Researcher: The target is the ribosomal protein S18 acetylase RimI-like enzyme from Actinomycetota: MTAIPSPVAREEVRVRPRRPADVAPLGEVLAAQQPASGYPHRWPLPYPVAEFVVRADEEAAWVAEVAGRPVGHVSVTTVRDDRHGAIWSAGSGRPVAELGCVSVLFVAPDVQGRGVGGLLLDTAVAHLRSTGRTPVLDVDRHDGVAHAVYLHKGWRVVGEARFEWQHPGAPPARMLVLP

The starting nanobody, numbered sequentially along its chain, is: QVQLVETGGGLVQPGGSLRLSCTASGFTFKDYFMNWVRQAPGKGLEWLSGISPRGRYIFYADSVKGRFTISRDNAKNTLYLQMNSLQPDDTAVYFCAKFGSGIGGYSGPDFEKIYWGQGTQVTVSS

Modeller: All structures and binding effects here are computed predictions, not measurements.

Researcher: Does the variant with Y57V and G108V retain, exceed or fall short of the starting design's binding?

Modeller: It is predicted to fall short. Binder Y57, in CDR2, hydrogen-bonds to target R18 and rests against R18, P20, V23 and V54, while G108, in CDR3, only grazes target F52, R55 and W165. The variant has no reliable pose, and either change could be responsible.

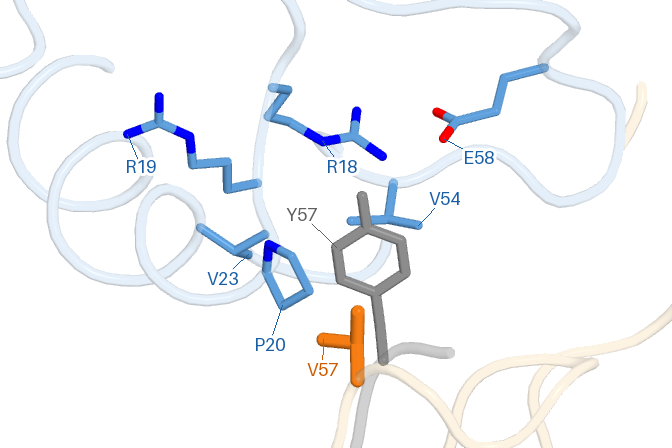
Y57V near target R18, P20, V23 and V54, with the old side chain gray, the new one orange and target residues blue. Only one of the repeated predictions is pictured each time, with dashes for its possible hydrogen bonds; some don't hold up in repeat predictions, and the text doesn't count them.

Researcher: Would F99L with Y106S, both in CDR3, make the binder better?

Modeller: Probably, yes, and both carry forward. L99 keeps contact with target Y47 but leaves P48. Binder Y106 lies against target H84, W88 and F163, whereas S106 touches target S103 and hydrogen-bonds to Y39, V104 and D138, largely through backbone atoms. Neighbouring binder residues lose hydrogen bonds to target R80, D57 and Y39. Serine may let the loop settle closer to the target's strands, though neither change can take sole credit.

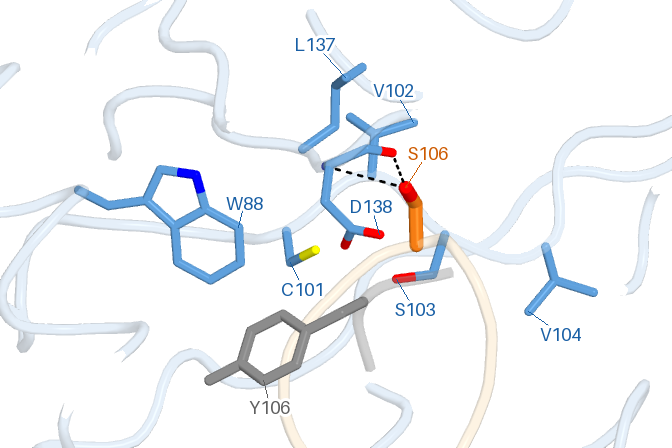
Y106S near target W88, S103, V104 and D138.

Researcher: Can the F111V variant out-bind the best design so far?

Modeller: No, it is predicted to tie, so F111 stays. This CDR3 ring touches target P46 and Y47; valine keeps Y47 and trades P46 for R42. A smaller hydrophobic side chain appears sufficient.

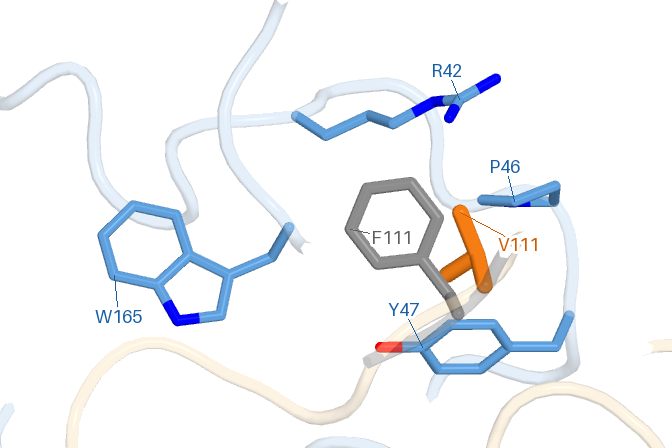
F111V beside target R42, P46 and Y47.

Researcher: How does N35Y with L99N compare with the best design so far?

Modeller: Its predicted binding falls far short, with no dependable pose. Binder N35, in CDR1, hydrogen-bonds to target E51, and binder L99 leans on target Y47. Tyrosine may crowd the first site, or asparagine may be too polar for the second.

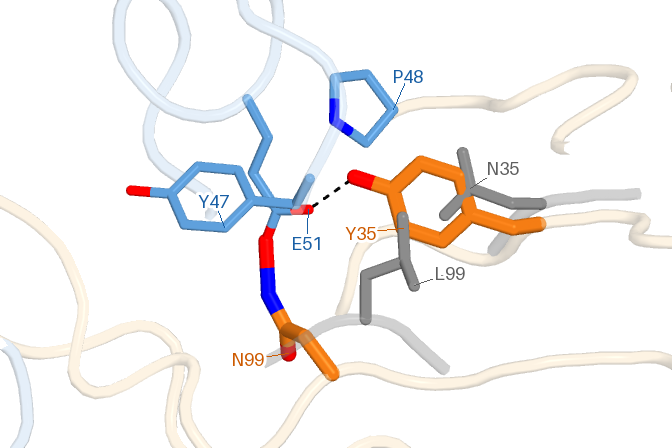
N35Y and L99N near target Y47, P48 and E51.

Researcher: Would Y57I with G108V improve the binder?

Modeller: Probably not; it looks far worse, and its placement is uncertain. Isoleucine cannot reproduce the tyrosine's hydrogen bond to target R18, and valine adds bulk near target F52, R55 and W165. Either could matter.

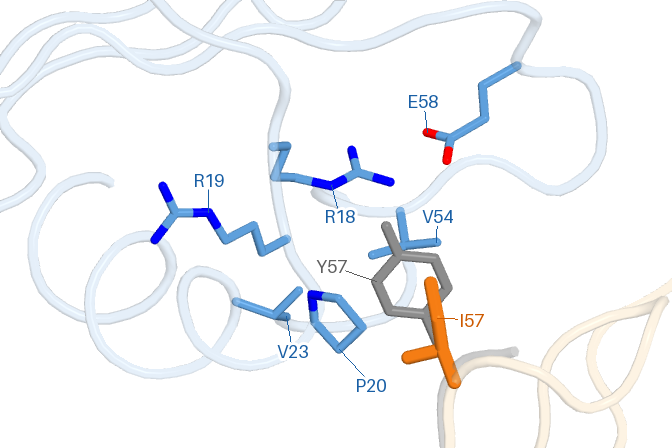
Y57I, laid onto the earlier design's pose, near target R18, P20, V23 and V54.

Researcher: Can the F33T variant out-bind the best design so far?

Modeller: No, it is predicted to fall far short. Binder F33, in CDR1, covers target E51, V54 and A56. Threonine gives no convincing pose, perhaps because it is too small to span that patch.

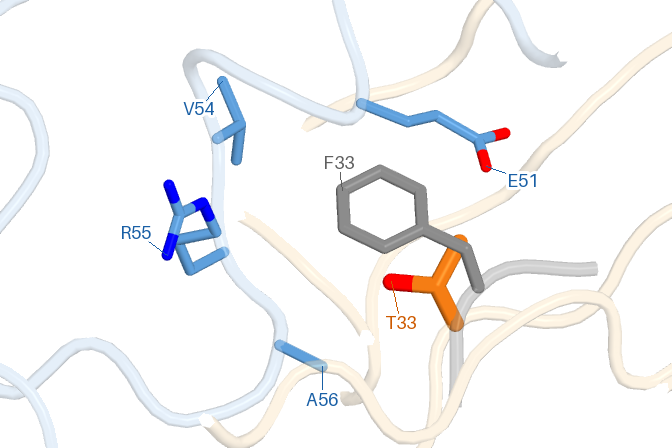
F33T beside target E51, V54 and A56.

Researcher: Does Y57Q keep, raise or lower binding?

Modeller: It lowers predicted binding greatly, leaving no settled pose. Here position 57 changes alone. Glutamine can form hydrogen bonds, so the loss suggests that the ring's fit against target R18, P20, V23 and V54 matters.

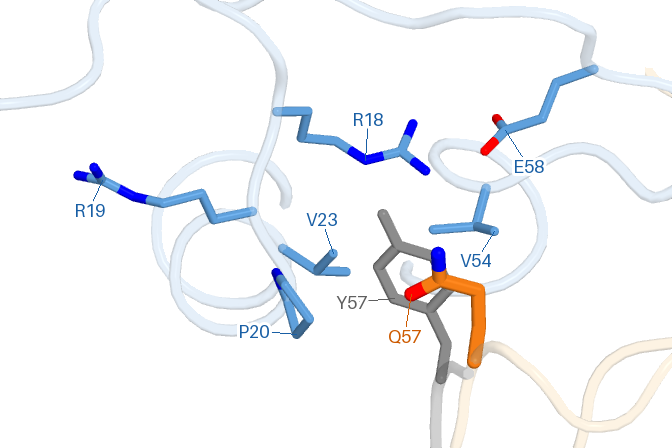
Y57Q near target R18, P20, V23 and V54.

Researcher: Would S107I with G108S make the binder better?

Modeller: Probably not; it looks far worse and cannot be placed reliably. Binder S107 hydrogen-bonds to target D138 and touches W165. Isoleucine removes its hydroxyl, while replacing G108 may restrict the bend of CDR3. Their effects cannot be separated.

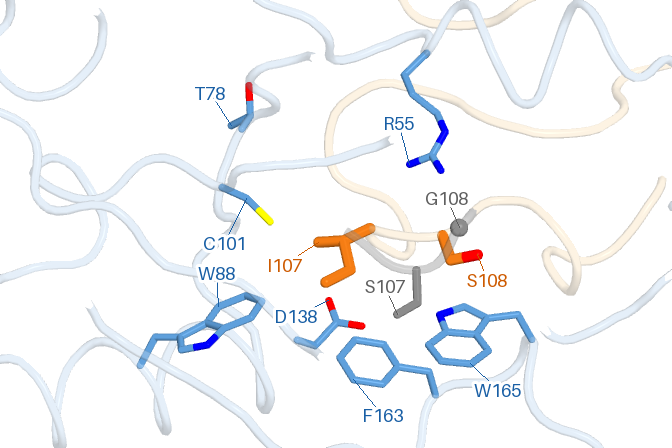
S107I and G108S, laid onto the earlier design's pose, near target R55, D138 and W165.

Researcher: Can G50Y with F111Q out-bind the best design so far?

Modeller: No, it is expected to fall far short, and its pose is unclear. Binder G50, in CDR2, just brushes target E51, so tyrosine may not fit there. Glutamine also makes position 111 polar, where phenylalanine meets the rings of target P46 and Y47.

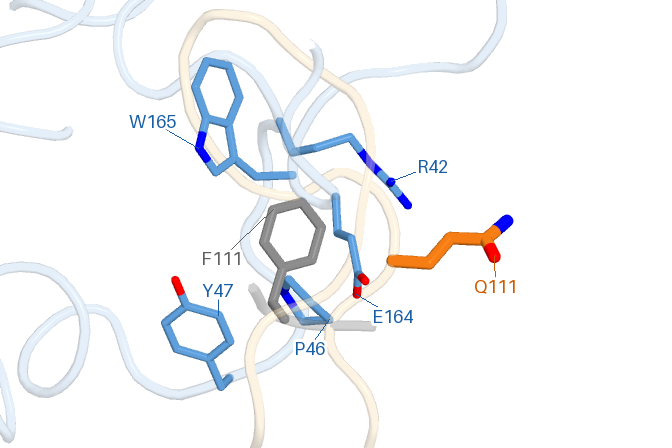
F111Q, laid onto the earlier design's pose, near target R42, P46 and Y47.

Researcher: Where does P53G stand against the best design so far?

Modeller: Far below it in predicted binding, without a trustworthy pose. Binder P53 touches only target A56, which hardly explains so large a loss. Proline's rigidity may hold CDR2 in a shape that flexible glycine cannot maintain.

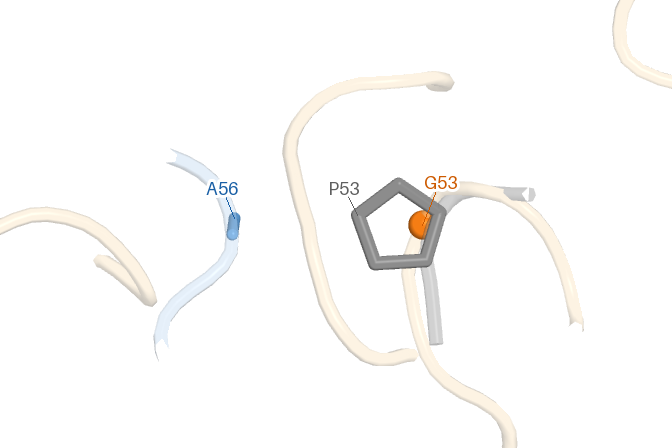
P53G beside target A56.

Researcher: Would F33W improve the binder?

Modeller: Probably, yes, and it carries forward. Like phenylalanine, tryptophan lies against target E51 and V54, but it also reaches A50 and hydrogen-bonds to the V54 backbone. Binder R56 gains contact with target P20 too. The benefit plausibly comes from a broader ring with its own hydrogen-bond donor.

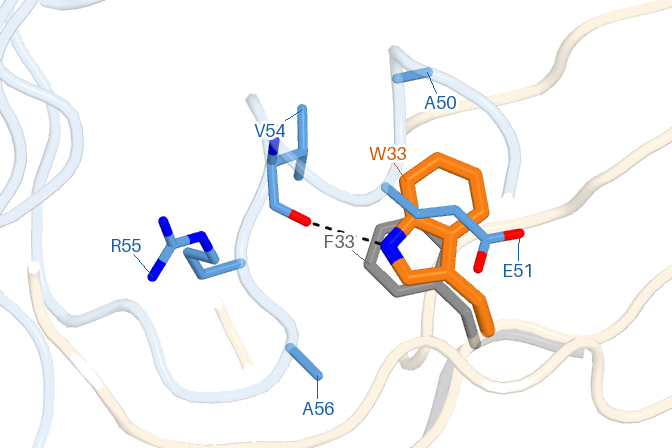
F33W beside target A50, E51 and V54.

Researcher: Can the L99E variant out-bind that design?

Modeller: No, its predicted binding falls far short. In the best design so far, binder L99 touches target P48. Glutamate yields no reliable pose, possibly because its charge suits neither that nonpolar ring nor nearby target E51.

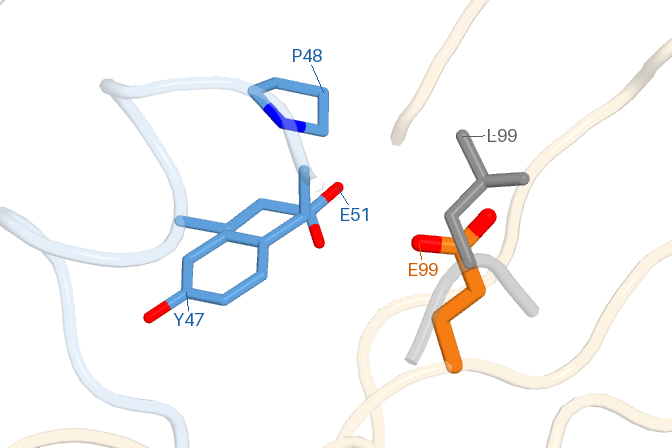
L99E near target Y47, P48 and E51.

Researcher: Does G102Q with D110S, both in CDR3, match, exceed or trail the best design so far?

Modeller: It is predicted to trail by far. Binder G102 has no consistent contact, while Q102 touches and hydrogen-bonds to target R80. S110 still touches target E164 but lacks the aspartate's hydrogen bond to its backbone. Losing that bond, or glycine's flexibility, may outweigh the new contact.

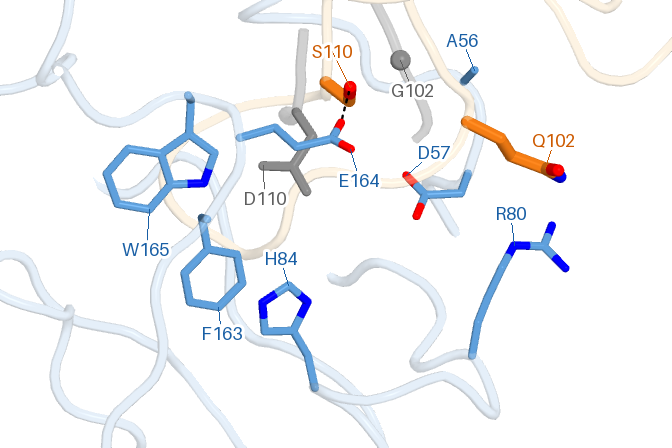
D110S and G102Q near target R80 and E164.

Researcher: Would I103S make the binder better?

Modeller: Probably, yes, by a large margin, and it carries forward. In CDR3, I103 presses against target D57 and R80; serine keeps only R80. Binder S106 gains a hydrogen bond to the target V102 backbone and packing against D138. Framework W47 gains target Y47, while binder F111 loses target P46. A small polar residue may suit these charged surroundings and let the loop seat better.

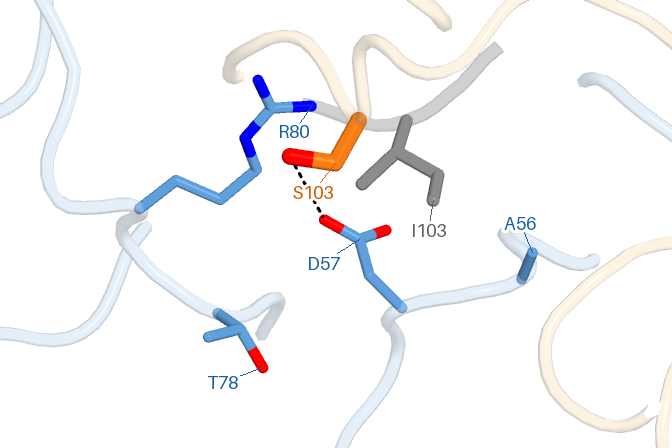
I103S beside target D57 and R80.

Researcher: Can the W33K variant out-bind the best design so far?

Modeller: No, it is predicted to fall far short. Lysine forms a salt bridge with target E51 and hydrogen-bonds to the E51 and V54 backbones, but loses tryptophan's packing against A50 and V54. Binder S106 and P109 also lose contacts. Charge pairing apparently cannot replace the aromatic surface.

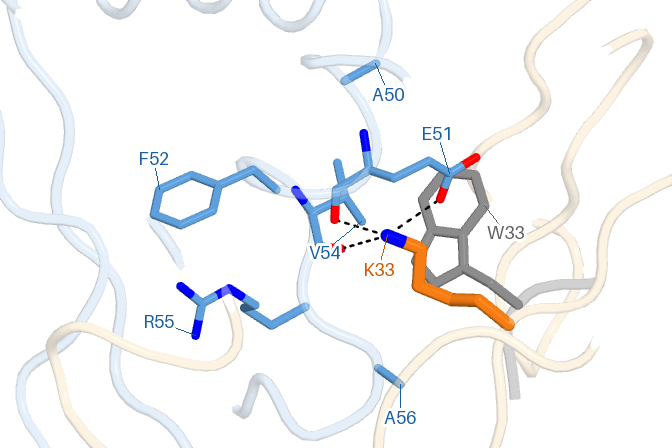
W33K beside target A50, E51, V54 and A56.

Researcher: How does binding fare with S106Y and P109D?

Modeller: It is predicted to drop sharply. Y106 returns to target H84, W88 and F163 and hydrogen-bonds to R55 and D82, giving up serine's bonds to Y39, V102, V104 and D138. D109 keeps proline's contacts with target Y47 and F52, loses R55 and forms a salt bridge with R42. Binder D110 also loses target F163 and E164. The lost network may be the cost, but neither change is isolated.

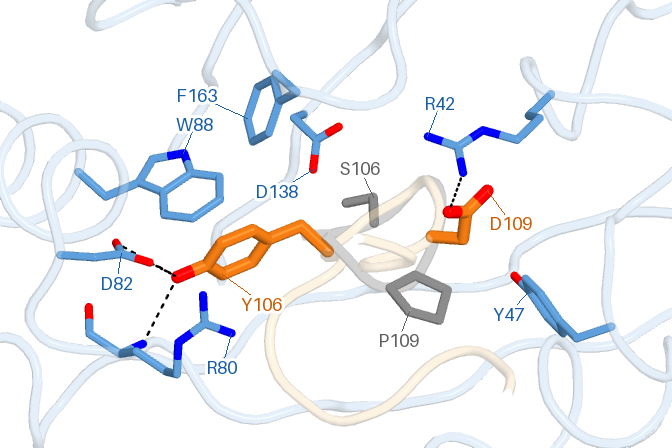
S106Y and P109D near target R42, Y47, D82, W88 and D138.

Researcher: Would G108I with P109E improve the binder?

Modeller: Probably not; it looks far worse. I108 meets target D138, replacing glycine's glancing contacts. E109 gives up proline's packing against target Y47, F52 and R55 for a backbone hydrogen bond to W165. Binder W47 and L99 both lose target Y47, suggesting that the disturbance spreads beyond these positions.

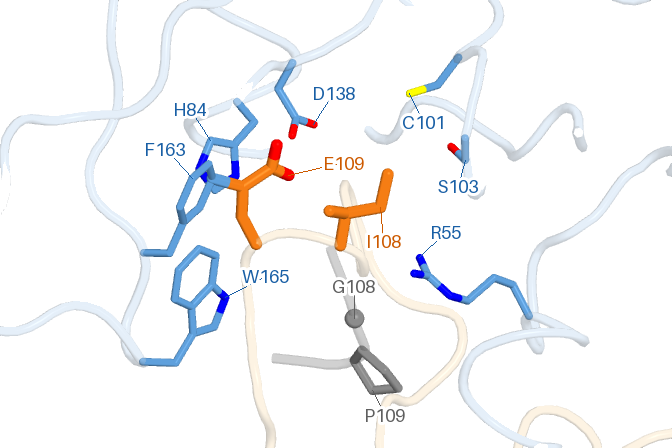
P109E and G108I, with the old binder laid onto the new pose, near target R55, D138 and W165.

Researcher: Which design ranks best overall?

Modeller: The one carrying F33W, F99L, I103S and Y106S, which has a confidently modelled interface and far better predicted binding than the start: QVQLVETGGGLVQPGGSLRLSCTASGFTFKDYWMNWVRQAPGKGLEWLSGISPRGRYIFYADSVKGRFTISRDNAKNTLYLQMNSLQPDDTAVYFCAKLGSGSGGSSGPDFEKIYWGQGTQVTVSS

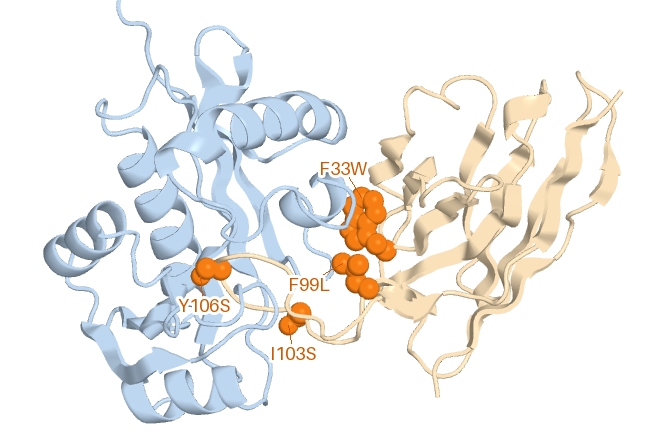
The final complex, with the target pale blue, the binder pale orange and side chains that differ from the start as orange spheres.

Researcher: What does this target want from a binder?

Modeller: The predictions favor aromatic side chains in CDR1 and CDR2 that can also hydrogen-bond: W33 over target A50, E51, V54 and A56, and Y57 against target R18, P20, V23 and V54. Rigid P53 appears to support this face, and binder N35 bonds to target E51.

In CDR3, they favor small polar residues: serine at 103 beside target R80, and serines at 106 and 107 bonding around target D138. Nonpolar L99, P109 and F111 gather around target Y47, with valine tolerated at 111.

They disfavor losing the rings at binder positions 33, 53 and 57, or placing a negative charge at 99. Keeping G50, G102, G108 and D110 also looks safer, although that evidence, as for 35, 106, 107 and 109, comes only from paired changes. Above all, they caution against trading well-fitted packing for a new salt bridge or hydrogen bond.